The target is an archaeal STAS domain-containing protein.

Target sequence: MEIEEKSVGNVEILSLNGRLDAYLSNGVERSINALIDKGSVRIVANFDGVEYISSSGLRVMLASLKRLKKVQGDIKLACLKPYVKEVFDIAGFTQLFEIYEREEEAVNSFKGKKL

Starting nanobody, numbered sequentially along the chain: QVQLVESGGGLVQPGGSLRLSCAASGFNFLFYAMNWVRQPPGKGLEWVSAIAGLLDDKYYADSVEGRFTIIRDNDKKMVYLQMTSLKTEDTAVYYCARVPFFLFFLGVRSGVPEGQGTQVTVSS

The two are predicted to dock like this:
Amino acid sequence: MEIEEKSVGNVEILSLNGRLDAYLSNGVERSINALIDKGSVRIVANFDGVEYISSSGLRVMLASLKRLKKVQGDIKLACLKPYVKEVFDIAGFTQLFEIYEREEEAVNSFKGKKL
Amino acid sequence: QVQLVESGGGLVQPGGSLRLSCAASGFNFLFYAMNWVRQPPGKGLEWVSAIAGLLDDKYYADSVEGRFTIIRDNDKKMVYLQMTSLKTEDTAVYYCARVPFFLFFLGVRSGVPEGQGTQVTVSS
């Protein structure tokens, strides 16, 4: 599955597999929008299966963050491979997103809050 | 080298139209928001408009909203300012400028001019 969804408590986890090009990015956008529409505001995107990200992928990640901020939510990233991390650094996304080495760390970052 | 080259200015009568161009090079254009600022005679810089790179968001100063349109072409690395219903108050040197997109996302709308600018004169 190119996009796998699971829940851990009130955190939704999207595991992405493949190239985050125009095709996968459309699917990711639909999945995130559906989660937000259902009231899910705590999202982790796991990039362990992602080796490449296009401008379409960057646009979807940014649009998703913008939408979540409007509803007091967040999207946190985990398991970025070096090439993808470098693209995020160059684009300045490391200034916007919380990025974790492991999925569990990203999920736990939501659990520490009692609000 | 970063270069921003403005063109398309000129002399026009009130109510007239002009289209300014900005050719960008020497940086990753997509990762910068672009903006227009202007300097009226004897005054400081005044922000006019901004456009995101990765998103389609556009912003305008109140004084130009409804009259000016900012346009971006990522393939050609061009920014345009389509000006209509020009007024004498629009007389200025116009510059394009850039802002790293993460700062733009955080609310920074104006960059520092890096080119020579293009003169717009609105006069009867």

All structures and binding outcomes here are computational predictions, and none has been measured.

What does L55I do to the starting nanobody, whose L55 rests against the target's L62 and A63? Computed binding stays about level. The isoleucine only grazes target R59 and L62, so a snug fit here may not be essential. The starting design remains the template, the best design so far, on which the next replacement is made.

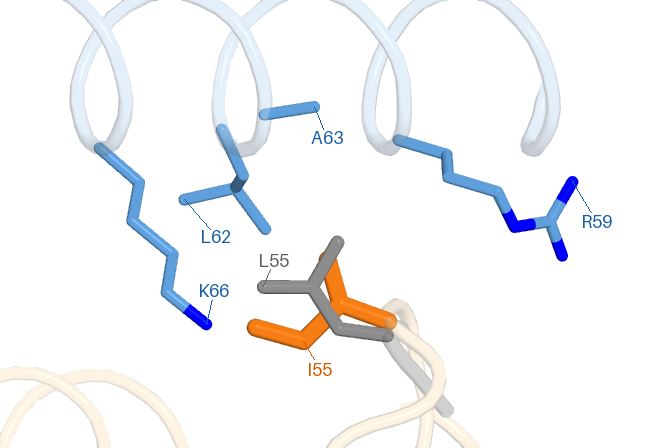
L55I near target R59, L62, A63 and K66, with the old side chain in gray, the new one in orange and target residues in blue. Each close-up shows one of several predicted models, with close polar atoms joined by dashes; the text goes by what most predictions agree on, which may be fewer bonds.

How does F102W fare, where the binder's phenylalanine lies against target G92, Q95 and L96? Computed binding goes up, and this design becomes the template. Tryptophan meets the same residues, and its broader ring probably covers them more fully, helped by the room that a glycine leaves on the target's surface.

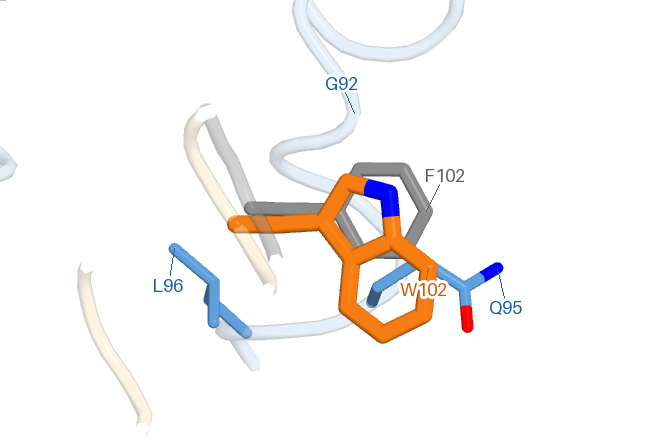
F102W beside target G92, Q95 and L96.

What about L54F? The binder's L54 touches target L62 and F93, and its backbone forms a hydrogen bond to target R59. With the replacement, computed binding goes down, so leucine stays. F54 keeps the hydrogen bond but leans on target L58 instead, which may be a poor trade for the earlier hydrophobic contacts.

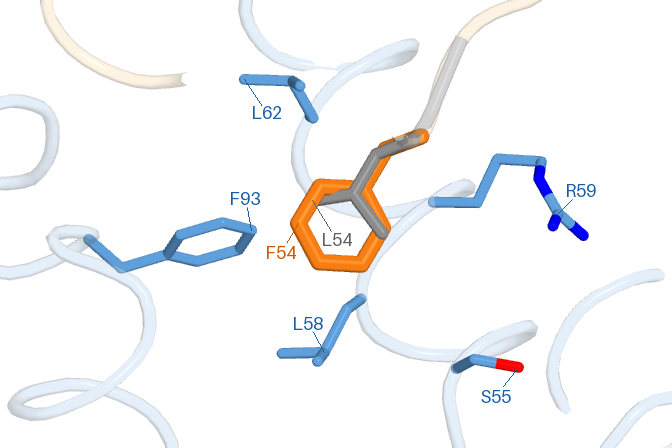
L54F among target S55, L58, R59, L62 and F93.

What happens when F31K and L55A are made together? In the template, F31 sits against target L58, I90 and A91, and L55 against target L62. Computed binding drops sharply, and the design is set aside. The prediction cannot place this binder reliably, so its contacts are unknown. A charged lysine on a hydrophobic patch is a plausible cost, but the smaller side chain at 55 could also contribute.

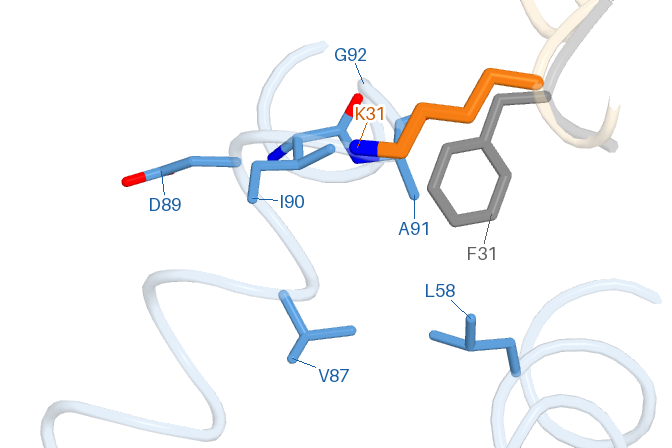
F31K laid onto the template's pose, near target L58, V87, I90 and A91.

How does the pair L30T and F31L compare with the template? The binder's L30 just brushes target S55, while F31 covers target L58, I90 and A91. Computed binding goes far down, and neither replacement is kept. There is no dependable model of the complex to explain why. Both replacements shed nonpolar surface, and their effects cannot be separated.

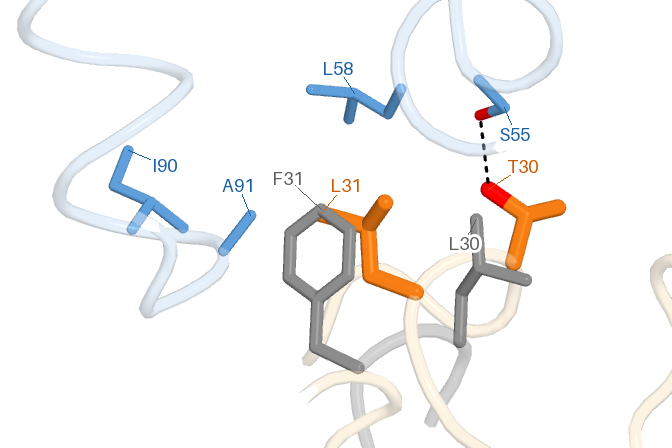
L30T and F31L with target S55, L58, I90 and A91.

What if L54F is combined with F101P? Both original binder residues contact target L62, and L54 also meets target F93 and hydrogen bonds to R59. The result is a large fall in computed binding, which leaves the template as it is. How this design would sit is uncertain. L54F was unfavorable alone, and proline may add to the cost by restricting the backbone of the loop that carries the binder's W102.

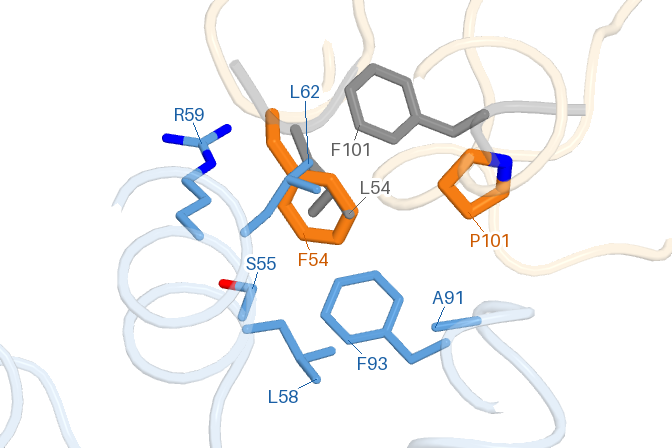
L54F and F101P near target L58, R59, L62, A91 and F93.

Where does L55F lead, given that the template's L55 leans on target L62? Computed binding goes down steeply, and leucine is retained. No trustworthy binding arrangement emerges. Since isoleucine was tolerated here, the size or shape of the ring is a likelier problem than its hydrophobic character.

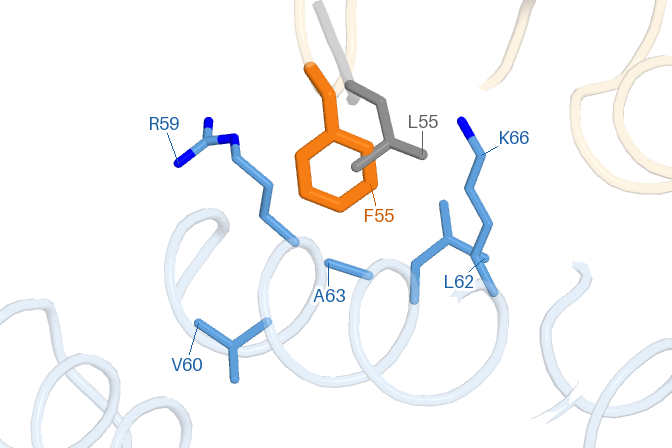
L55F superimposed on the template's pose, beside target R59, L62, A63 and K66.

What comes of D57E with W102Y? The binder's D57 forms a salt bridge with target K66, and W102 lies over target G92, Q95 and L96. Computed binding goes down, so both originals stay. The new contacts cannot be read with confidence. Glutamate keeps the charge but lengthens its reach, and tyrosine offers less ring surface than tryptophan, so either could disturb the fit.

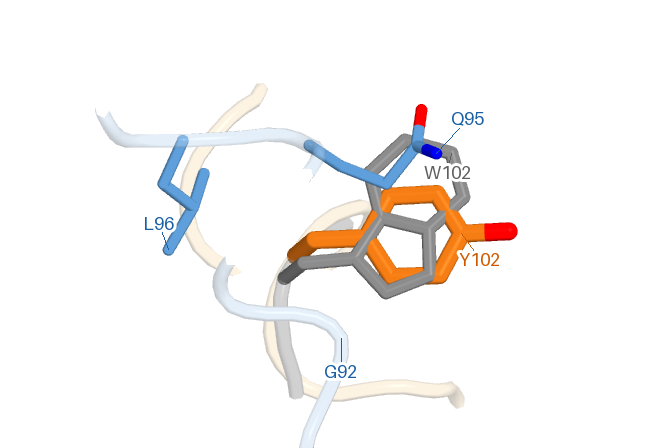
W102Y laid onto the template's pose, with target G92, Q95 and L96.

What is the effect of N28I and A52D? The binder's N28 only skims target I90, and A52 has no consistent contact with the target. Computed binding rises, and both replacements enter the template. I28 still just skims I90, and D52 finds no stable partner on the target. Elsewhere, the contact with target F93 passes from the binder's L54 to its F101. The loops may have settled differently, but the contacts do not clearly explain the gain or show which replacement supplies it.

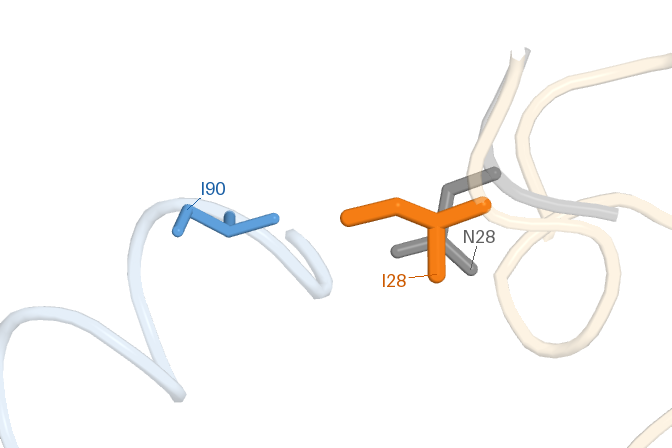
N28I next to target I90.

How does this template respond to L55F plus L106F? Its L55 touches target L62 and A63, and its L106 touches target L96. Computed binding falls a long way, and the pair is dropped. The modelled complex is too uncertain to interpret. L55F caused a similar fall in the previous template, so this says little about L106F itself.

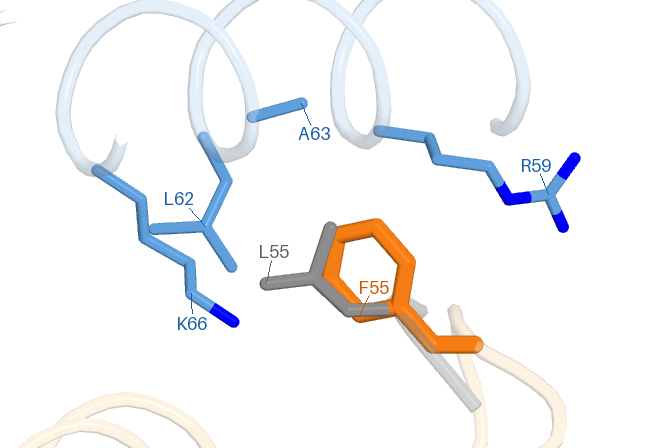
L55F with target R59, L62, A63 and K66.

And L55F alone in the current template, again replacing the leucine that meets target L62 and A63? Computed binding goes down, and the template holds. The ring lies against target R59 and L62, but other contacts disappear: binder L54 leaves target L62, binder F105 leaves target L65, and binder D57 loses its salt bridge to target K66. Making room for the ring appears to pull other side chains out of place.

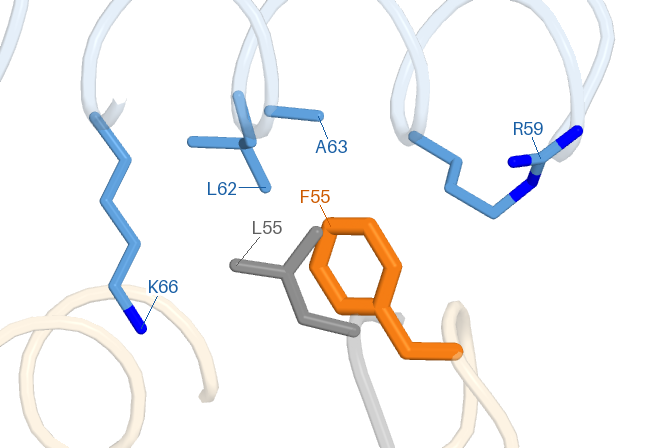
L55F alongside target R59, L62, A63 and K66.

What does pairing L55F with W102Y do? The template's L55 contacts target L62 and A63, and its W102 contacts target G92, Q95 and L96. Computed binding ends up lower, so neither is carried forward. Both new residues keep those partners, and F55 adds target R59. Yet the salt bridge to target K66 and the contact between binder L54 and target L62 are lost, just as with L55F alone. That points toward position 55, though it does not clear the tyrosine.

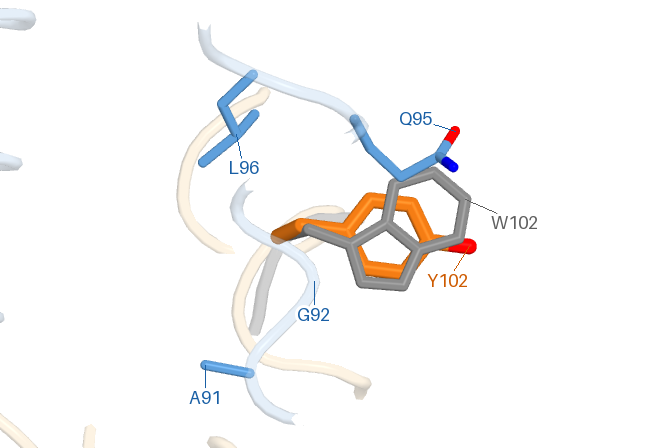
W102Y near target A91, G92, Q95 and L96.

How do F31I and Y59E work out? The binder's F31 rests on target L58, I90 and A91, while Y59 makes glancing contact with target K66. Computed binding is essentially unchanged, and so the template is kept. I31 holds on to I90 and A91 but not L58, and E59 makes no lasting target contact despite its negative charge. At least in this pairing, position 31 can do without an aromatic ring. The contacts do not explain why the design with L31 and T30 fared so differently.

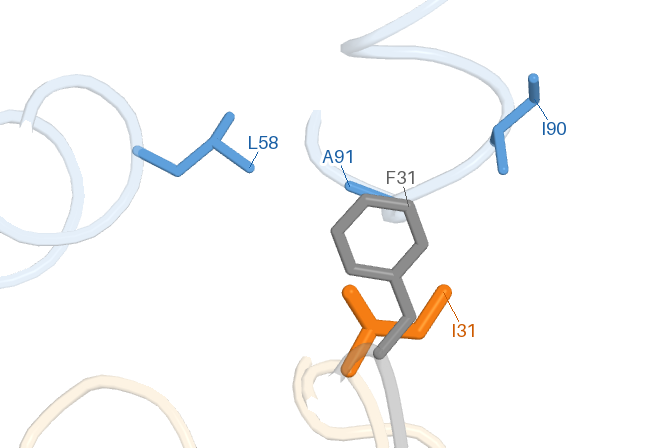
F31I beside target L58, I90 and A91.

What follows from L54W together with F101V? At this stage the binder's L54 touches target L62, while F101 reaches target L62, A91, F93 and L96. Computed binding goes up, making this design the template. W54 spreads across target S55, L58, R59, L62 and F93, while V101 only brushes A91 and F93. The gain comes even though binder F31 loses target L58 and binder F105 loses target L65 and K66. A smaller residue at 101 may free space for a large one at 54, which would fit the poor showing of L54F beside F101, but neither replacement is tested alone.

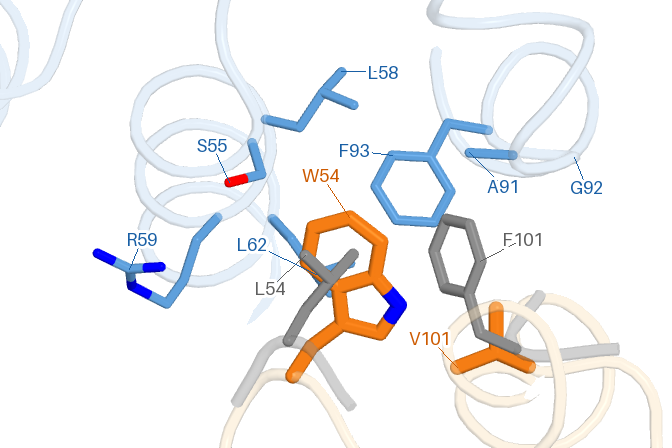
L54W and F101V among target S55, L58, R59, L62, A91 and F93.

What does W54M make of that position, where tryptophan spans target S55, L58, R59, L62 and F93? Computed binding climbs, and M54 joins the template. Methionine keeps to the hydrophobic L58, L62 and F93. Meanwhile binder L30 settles against target S55, F31 regains target L58, and F105 regains target L65. A flexible, unbranched side chain probably fills this patch while letting the rest of the binder sit closer.

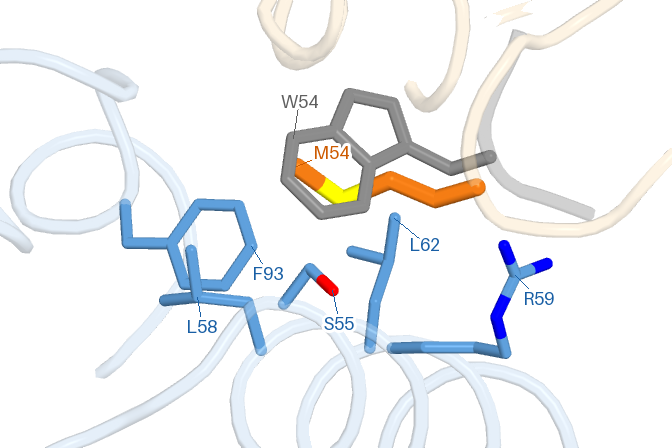
W54M with target S55, L58, R59, L62 and F93.

How does L106W affect a design whose L106 lies against target L96? Computed binding holds roughly steady, and the template keeps its leucine. Tryptophan also meets L96, while binder M54 picks up target R59 and binder F105 picks up target K69. There seems to be room for a larger residue here, but the added contacts bring no clear predicted benefit.

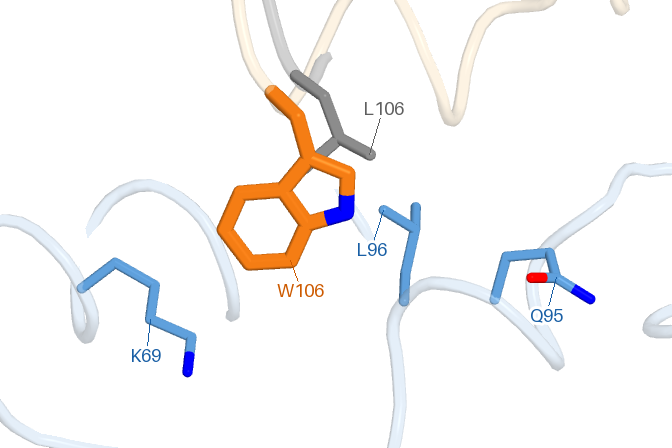
L106W near target K69, Q95 and L96.

The best design overall is the template that emerges from W54M. It differs from the start by N28I, A52D, L54M, F101V and F102W, its computed binding is far higher, and its interface is predicted with confidence.

Final sequence: QVQLVESGGGLVQPGGSLRLSCAASGFIFLFYAMNWVRQPPGKGLEWVSAIDGMLDDKYYADSVEGRFTIIRDNDKKMVYLQMTSLKTEDTAVYYCARVPVWLFFLGVRSGVPEGQGTQVTVSS

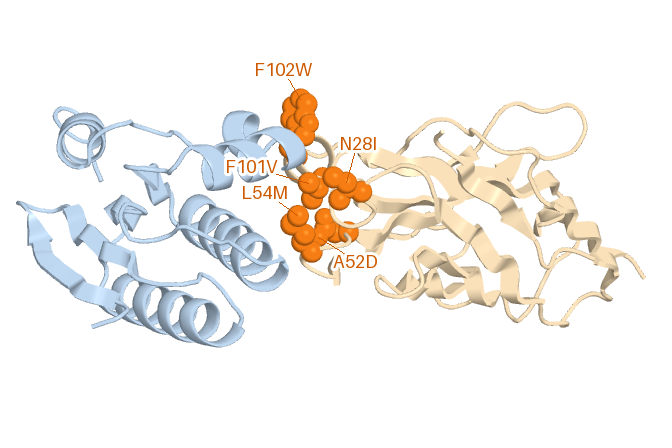
The whole final complex, with the target in pale blue, the binder in pale orange and the side chains that differ from the start as orange spheres.

The predictions favor a binder that covers this target's largely helical, hydrophobic face with nonpolar side chains that leave room for one another. At binder position 54, flexible methionine suits target L58, L62 and F93, in the company of a small valine at 101. Position 102 does best with tryptophan over target G92, Q95 and L96. Position 31 needs a hydrophobic fit against target I90 and A91, which phenylalanine supplies, as does isoleucine in the one pairing tried. The binder's L55 on target L62 and A63, F105 across target L62, L65, K66 and L96, and leucine or tryptophan at 106 on target L96 complete the nonpolar cover. Binder L30 adds contact with target S55, and D57 supplies a negative charge for target K66. I28 and D52 are favored as a pair, for reasons that remain unclear.

The predictions argue against phenylalanine at binder position 55, and at 54 while F101 is present. Lysine or leucine at 31, threonine at 30, alanine at 55, glutamate at 57, proline at 101, tyrosine at 102 and phenylalanine at 106 appear only in unfavorable pairs, so their individual costs are unknown. Extra bulk is best judged by what it does to the whole interface, since a side chain can gain contacts of its own while its neighbors lose theirs.